The starting design is a 68-residue minibinder that lays its third strand along a strand of its target, a DUF1566 domain-containing protein from Cytophagales. All structures and binding effects described here are computed, not measured.

Target sequence: MEIGDAYQGGIIAYILQDVDPGYVAGETHGIITALEDQGFAAWGCFEGLIVGTSTAIGTGAANTIAIVNSCAEAGIAAKLCDDLVIVEYDDWYLPSKDELNKLYLNSEAIGGFGNYFYWSSSESVDGFAWEQRFNDSGQFTNVKSNASRVRAVRAF

Starting design: MKTLKAIKPEEYPDGEKYFTAIVELNGVIGHINLSKESVPGVEIKTFEDAKKYLKETFGFENYTEFEN

Backbone model:
């Protein structure tokens, strides 16, 4: 089982290491990406809402739920992931900042990424969220109302 | 308080040009992506286009010393 292998509705994007939250010795856990981007979307709820997300590996699913529950705006990045169903899998989420960085680092093996900005589920401050530029690894904020690309993931 | 700190020219590996902005919101530094993908349907070709868009859309503009 290696990064880039087809598995459980997607492509294995990252395998947890012993320093990562959720690592269990003798068990293989990690992150699966969808085969394609889910499109372009706003992060949502530009001003006046602070969701309270986290950046660490293992937090993207909780972030996604928190965003969807807190921000009712239609078509937002987290909602595209939360609504996604591929075969039997419906537990897709928007990767956290640190999970997204792992997708960047393994992007050649995963495939299907553009040299563009991808949203994370990680909020920076009121009005801003983290995104990552996949042509040079740059991690930047952007306003929550602007669009960026969305690539859904799930945990295994 | 919304302050525009800088507008930076950027270029993707394929040669497509765009801008990013460095801003300050209530004492915290942030970045705004002004690429076509990030702001679809808005033509931002010059520094003046970017400056106008940031002011009109979000209220970011240079602080004027004159008001102190």
């Amino acid at each position: 089982m290696e990064i880039g292998d087809a598995y459980q509705g997607g492509i294995i994007a990252y395998i947890l290491q012993d320093v990562d939250p959720g690592y269990v010795a003798g068990e293989t856990h990690g992150i699966i990406t969808a085969l394609e981007d889910q499109g372009f979307a706003a992060w949502g709820c530009f001003e006046g809402l602070i969701v309270g997300t986290s950046t660490a590996i293992g937090t993207g699913a909780a972030n996604t739920i928190a965003i969807v529950n807190s921000c009712a705006e239609a078509g937002i990045a987290a909602k595209l992931c939360d609504d996604l169903v591929i075969v039997e899998y419906d537990d897709w989420y928007l990767p956290s900042k640190d999970e997204l960085n792992k997708l960047y680092l393994n992007s050649e093996a995963i495939g299907g990424f553009g040299n563009y900005f991808y949203w994370s589920s990680s909020e920076s401050v009121d009005g801003f969220a983290w995104e990552q530029r996949f042509n040079d690894s740059g991690q930047f904020t952007n306003v929550k109302s602007n669009a960026s690309r969305v690539r859904a993931v799930r945990a295994f | 308080m919304k302050t525009l700190k800088a507008i930076k020219p950027e270029e993707y590996p394929d040669g497509e040009k765009y801008f990013t902005a460095i801003v300050e919101l209530n004492g915290v530094i942030g970045h705004i992506n002004l690429s076509k993908e990030s702001v679809p349907g808005v033509e931002i070709k010059t520094f003046e286009d970017a400056k106008k868009y940031l002011k009109e859309t979000f209220g970011f503009e240079n602080y004027t010393e004159f008001e102190n």

Binder H31 and N33 form backbone hydrogen bonds with target T141, N142 and N146. Binder Y12 and Y18 rest against target F117, while binder V23 and L25 cover target F128. Salt bridges join binder K2, E10 and E37 to target E47, R133 and R149, respectively. Each round alters the baseline, the best design so far.

## Round 1: Positions 10, 31 and 33

E10->L + H31->M + N33->I replaces residues that respectively pair with target R133, touch F140 and hydrogen-bond to E131. Predicted affinity decreases sharply. Binder M31 keeps the histidine's contacts, but the salt bridge and the E131 bond disappear, as do two bonds from binder S38. Leaving target charges without partners probably contributes.

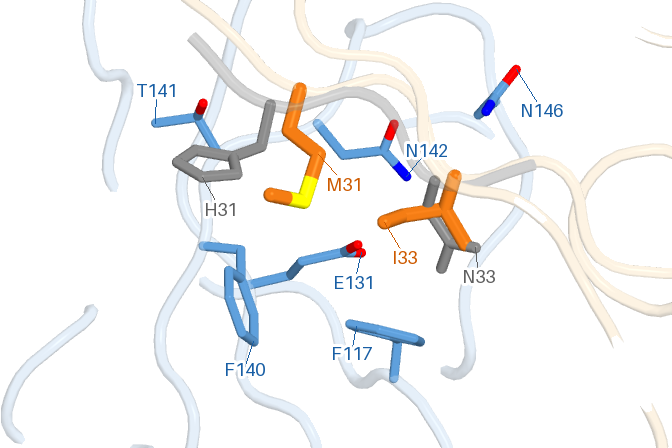
N33->I + H31->M near target F117, E131 and F140, with old side chains gray, new ones orange and target residues blue. Each close-up shows one of several predicted models, with close polar atoms joined by dashes; the discussion ignores those that don't recur across predictions.

## Round 2: Positions 18, 28 and 37

Y18->L + V28->I + E37->A alters the tyrosine touching target F117 and R133, the valine on V125, and the glutamate paired with R149. The predicted loss is large. No reliable bound structure emerges, so contacts cannot identify the cause.

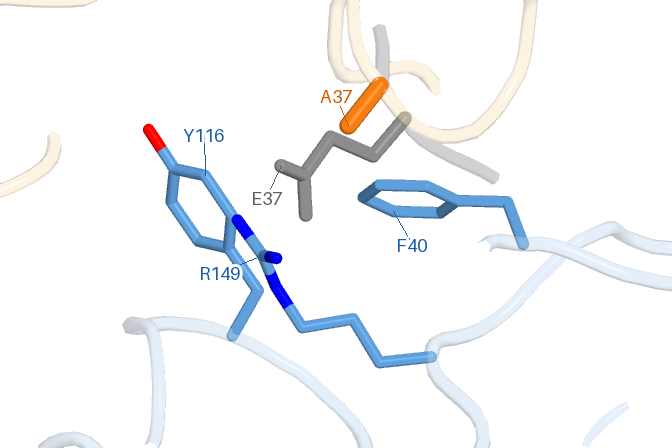
E37->A beside target F40, Y116 and R149.

## Round 3: Position 10

E10->D shortens the acid paired with target R133. The variant is expected to be a much weaker binder. The salt bridge survives, but binder Y18 leaves target F117, and binder H31 loses target F140 and T141. Holding the bridge with a shorter side chain may pull the binder out of position.

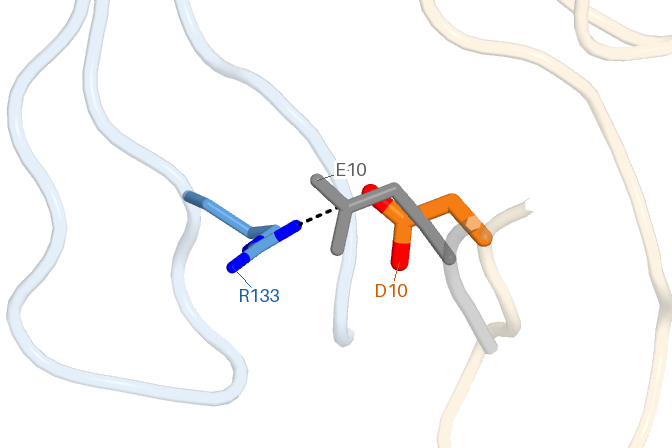
E10->D beside target R133.

## Round 4: Positions 12, 18 and 37

Y12->R + Y18->G + E37->D removes both rings on target F117 and shortens the partner of target R149. Predicted affinity decreases. Binder R12 retains only target Y116, binder D37 retains only target F40, and the glycine makes no lasting contact. Uncovering F117 and breaking the salt bridge are both plausible costs.

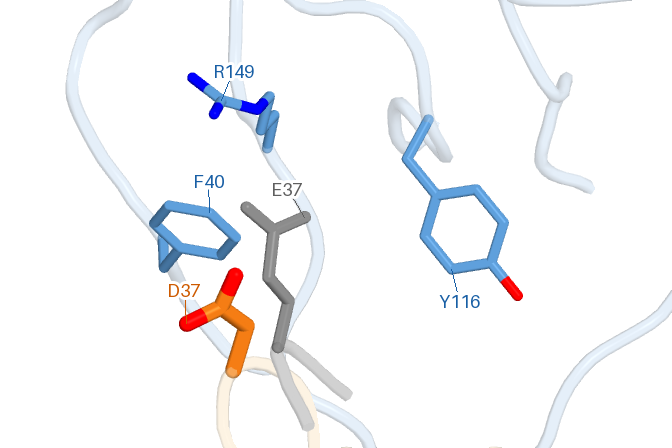
E37->D with target F40, Y116 and R149.

## Round 5: Positions 23, 30 and 32

V23->R + G30->L + I32->R replaces the valine on target F128, a glycine grazing F128 and T141, and the isoleucine on V143. A large predicted loss follows. The binder's placement becomes uncertain, perhaps because long, charged arginines suit these nonpolar patches poorly.

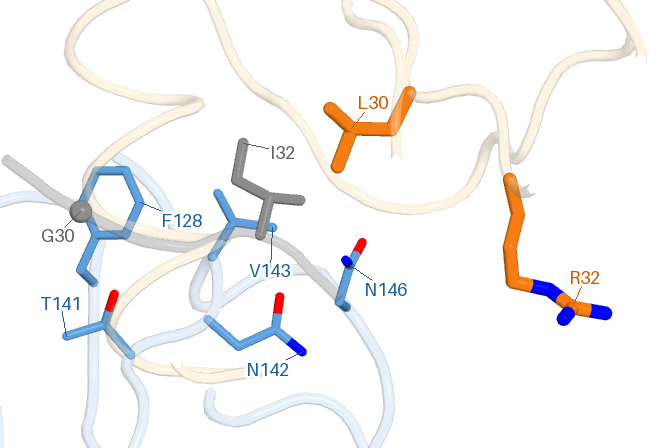
I32->R + G30->L, overlaid on the baseline pose, near target F128, T141 and V143.

## Round 6: Positions 8, 28 and 31

In K8->V + V28->E + H31->Y, the old lysine has no stable partner, the valine touches target V125, and the histidine lies on target F140. Predicted affinity increases, and all three changes enter the baseline. Binder V8 still has no partner, while E28 and Y31 preserve the earlier packing. Target N142 gains a backbone-to-backbone bond with binder Y31 and contact with binder N33. The tyrosine may seat the strand better, though its effect is not isolated.

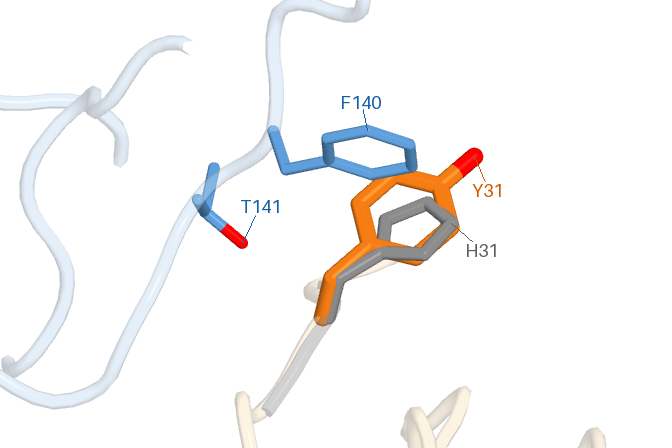
H31->Y beside target F140 and T141.

## Round 7: Positions 25, 38 and 58

L25->N + S38->N + F58->I changes the leucine on target F128, the serine bonded to N142, N146 and A147, and the ring against F46 and V143. Predicted affinity drops steeply. Without a dependable model of the complex, the three effects cannot be separated.

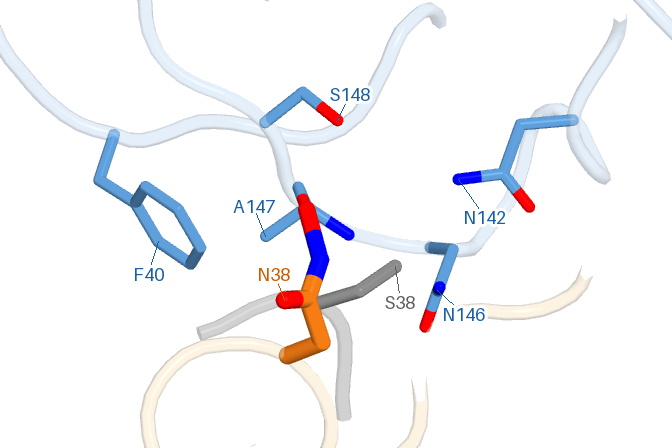
S38->N near target F40, N142, N146 and A147.

## Round 8: Position 38

S38->N now comes alone, enlarging the serine bonded to target N142, N146 and A147. This suffices for a large predicted loss. The binding arrangement is again unresolved, but the site probably fits a small hydroxyl better than a bulkier amide.

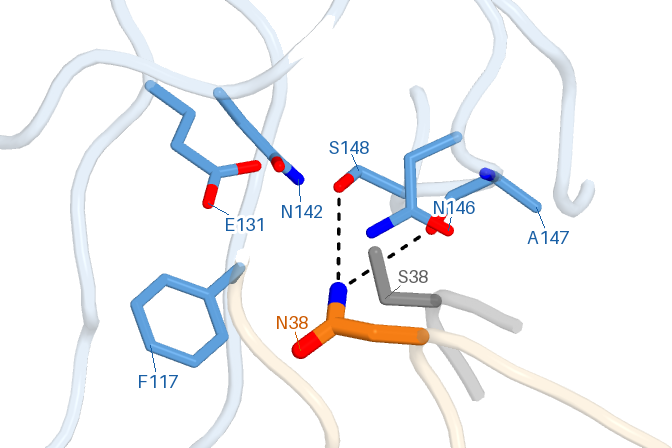
S38->N among target N142, N146, A147 and S148.

## Round 9: Positions 12 and 33

Y12->F + N33->T modifies the ring on target Y116 and F117 and the amide bonded to target E131. The result is a predicted gain, and both changes are carried forward. Binder F12 keeps the packing, T33 keeps the hydrogen bond, and binder F60 now reaches target F128. That added packing may help, although the contacts do not show which change matters.

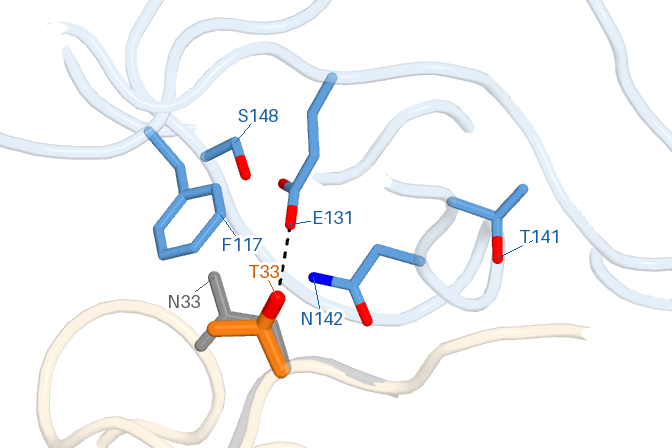
N33->T near target F117, E131 and N142.

## Round 10: Positions 37 and 58

E37->Y + F58->W replaces the partner of target R149 and enlarges the ring on target F46 and V143. A far weaker binder is expected. Both new rings maintain the old packing, but the salt bridges to target R149 and E47 vanish, and target Y116 loses binder F12 and D14. Extra bulk apparently cannot replace these interactions.

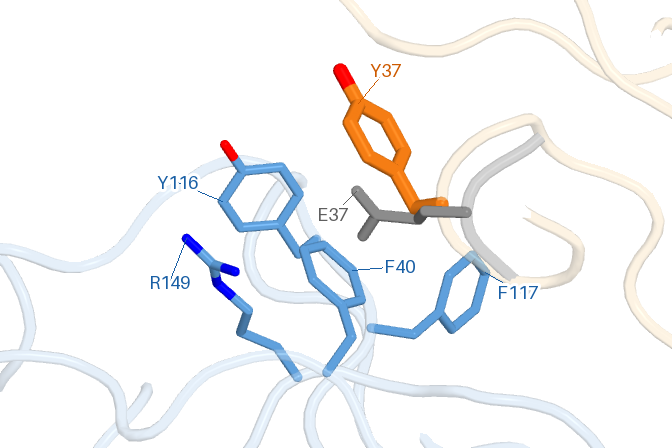
E37->Y among target F40, Y116, F117 and R149.

## Round 11: Positions 12, 18 and 33

F12->Y + Y18->F + T33->I changes three residues on target F117, the latter two also bonded to target R133 and E131. Predicted affinity decreases greatly. Packing persists, but both side-chain hydrogen bonds go, along with binder Y31's backbone bond to target N142. As in round 1, the charges bordering F117 seem to need polar partners.

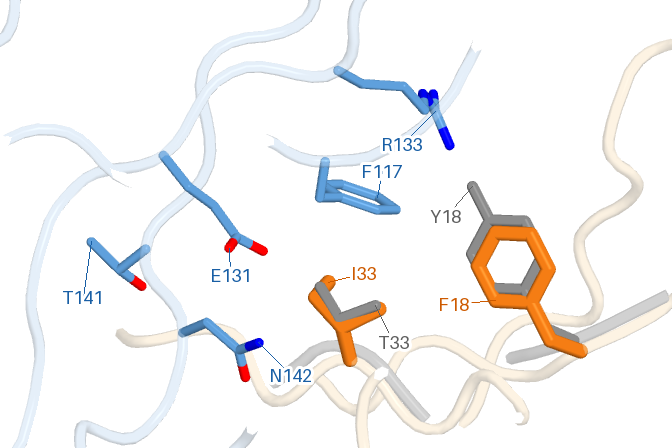
T33->I + Y18->F near target F117, E131 and R133.

## Round 12: Positions 12 and 60

F12->E + F60->L replaces one ring on target Y116 and F117 and another on F128. The pair brings a large predicted loss. Binder E12 bonds to target N135 instead, binder L60 disengages, and the bridge to target R133 breaks. The new hydrogen bond is probably poor compensation for the lost aromatic packing.

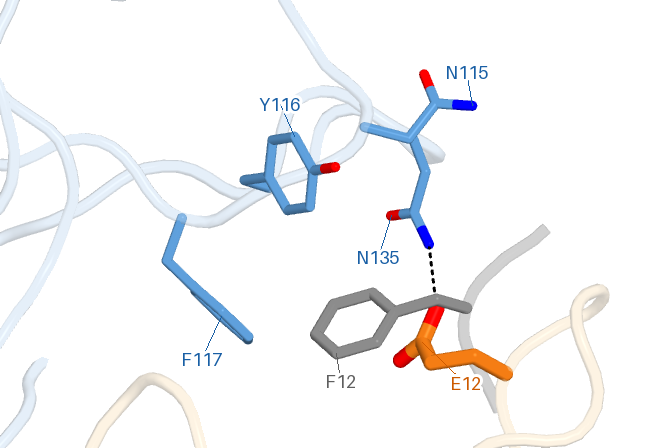
F12->E near target Y116, F117 and N135.

## Round 13: Position 30

G30->E adds a side chain where glycine only brushes target F128 and T141. Predicted affinity increases, and the change joins the baseline. The glutamate hydrogen-bonds to target S124 and T141 and lies against V125 and F128. It appears to fill unused space, offering its carboxylate to the hydroxyls and its methylenes to the nonpolar groups.

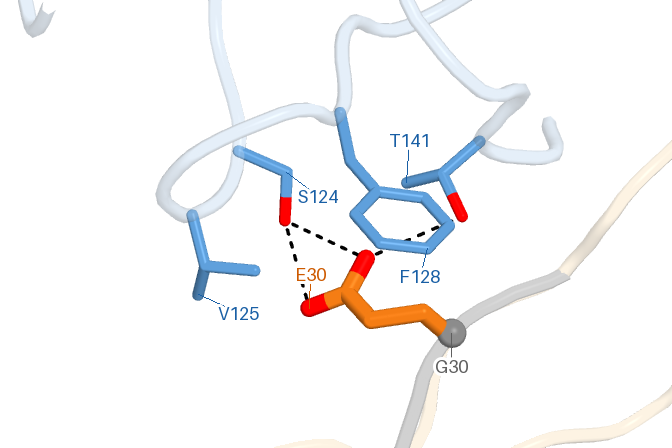
G30->E among target S124, V125, F128 and T141.

## Round 14: Positions 13 and 30

P13->L + E30->Y exchanges the proline on target N115 and N135 and the glutamate bonded to S124 and T141. Predicted binding is much weaker. Binder L13 adds a backbone bond to target N135, while binder Y30 keeps the packing without the hydrogen bonds. Binder E28 and Y31 also lose contacts, suggesting that the ring disturbs the strand.

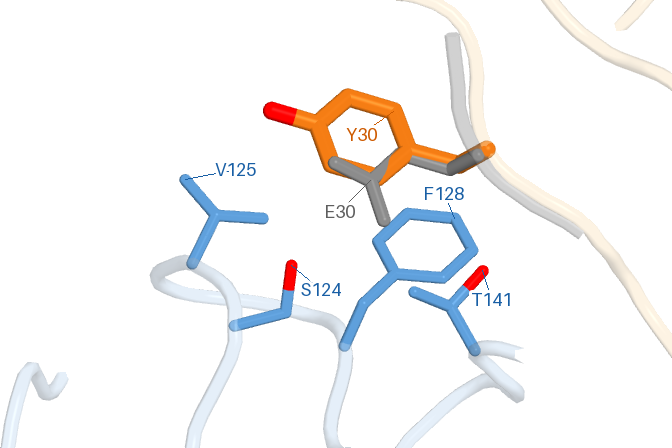
E30->Y beside target S124, V125, F128 and T141.

## Round 15: Positions 30 and 37

E30->D + E37->Q shortens the acid bonded to target S124 and T141 and neutralizes the partner of R149. Although both changes are conservative, the predicted loss is large. No trustworthy pose results, so lost reach and lost charge remain possible explanations only.

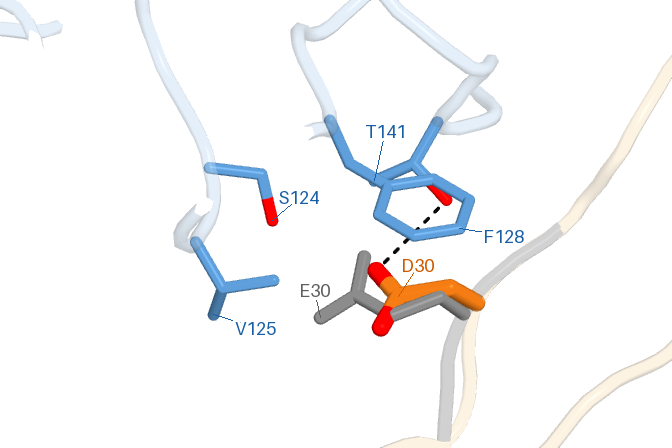
E30->D with target S124, V125, F128 and T141.

## Round 16: Position 33

T33->N restores asparagine where threonine touches target F117 and bonds to E131. Predicted affinity is essentially unchanged, and the baseline keeps threonine. Asparagine makes the same bonds and adds packing on target N142, so either polar residue seems adequate. This hints that Y12->F mattered more in round 9.

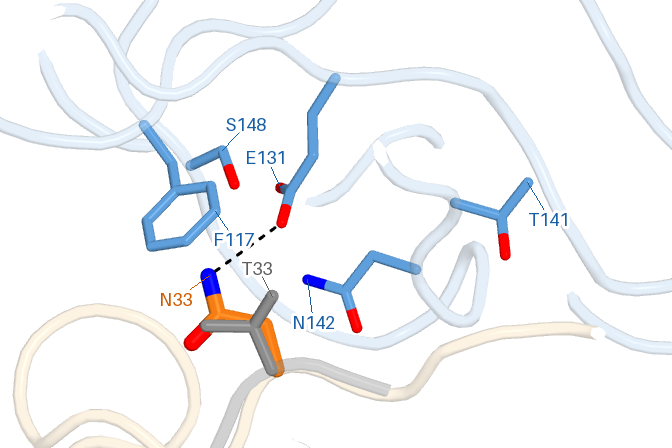
T33->N near target F117, E131 and N142.

## Round 17: Position 2

K2->Y removes the lysine paired with target E47. The variant is expected to be a weaker binder. The tyrosine bonds to the backbone of target D126 and settles on F128, which loses binder L25 and F60. It seems to give up a salt bridge only to compete for a surface already covered.

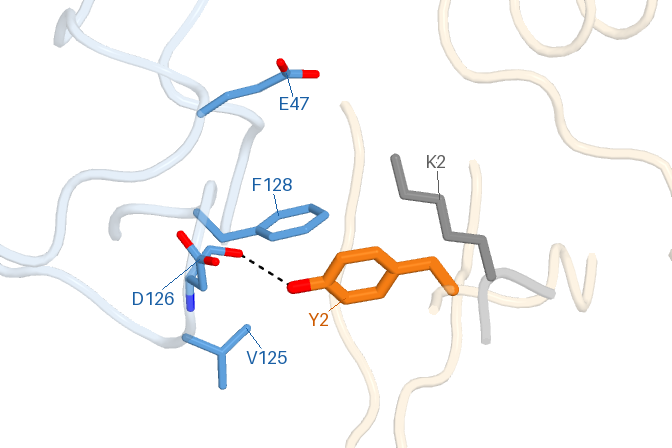
K2->Y with target E47, D126 and F128.

## Round 18: Positions 12, 25 and 37

F12->Y + L25->I + E37->I alters the ring on target Y116 and F117, the leucine on F128, and the partner of R149. Predicted affinity falls a long way. All three positions retain their packing, leaving the missing salt bridge as the most visible likely cause.

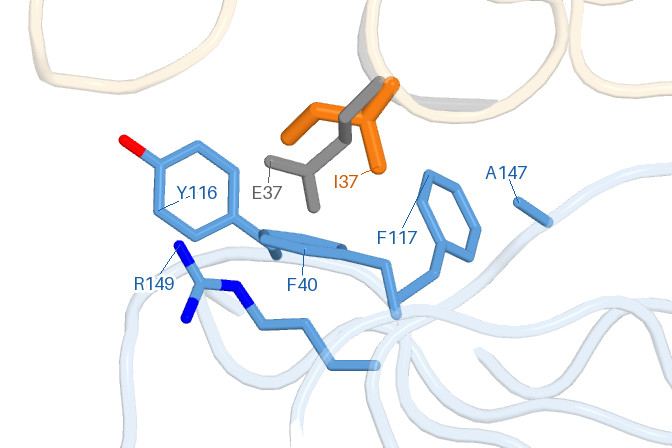
E37->I near target F40, Y116 and R149.

## Round 19: Positions 2, 12 and 30

K2->R + F12->N + E30->W changes the partner of target E47, the ring on Y116 and F117, and the acid bonded to S124 and T141. A large predicted loss results. The complex cannot be modelled reliably, though lost packing at binder position 12 and crowding at 30 are plausible.

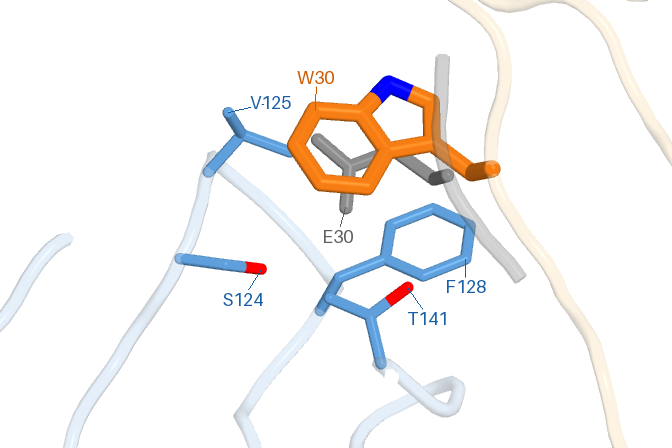
E30->W among target S124, V125, F128 and T141.

## What the target favors

The best design is the baseline from round 13, carrying K8->V + Y12->F + V28->E + G30->E + H31->Y + N33->T. Its interface is confidently modelled, and its predicted affinity is far above that of the start.

Final design: MKTLKAIVPEEFPDGEKYFTAIVELNGEIEYITLSKESVPGVEIKTFEDAKKYLKETFGFENYTEFEN

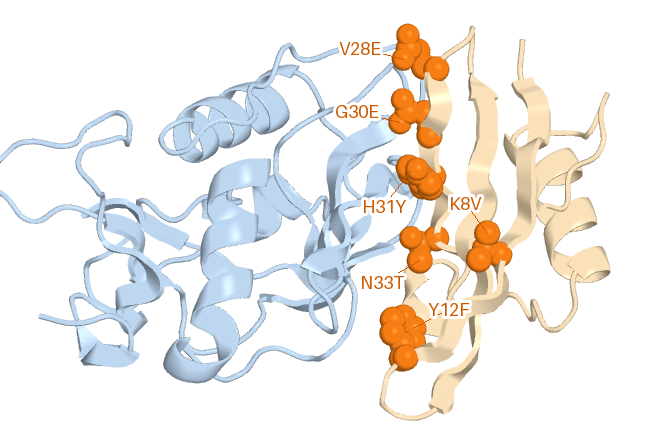
The final complex, with the target pale blue, the binder pale orange and side chains that differ from the start as orange spheres.

The predictions favor a binder strand bonded along target T141 and N142, surrounded by nonpolar packing. Binder F12 and Y18 cover target F117, binder Y31 meets target F140, and binder V23, L25, I32, F58 and F60 cover the region around target F128 and V143. Most of these were varied only in combination, so their individual importance is uncertain.

The favored polar residues match their partners in both reach and chemistry: glutamates at binder 10 and 37 for target R133 and R149, glutamate at 30 for target S124 and T141, lysine at 2 for target E47, threonine or asparagine at 33 for target E131, and a small serine at 38. The predictions argue against shortening or neutralizing those glutamates, enlarging the serine, removing the rings on target F117, or trading hydrogen bonds and salt bridges for hydrophobic bulk.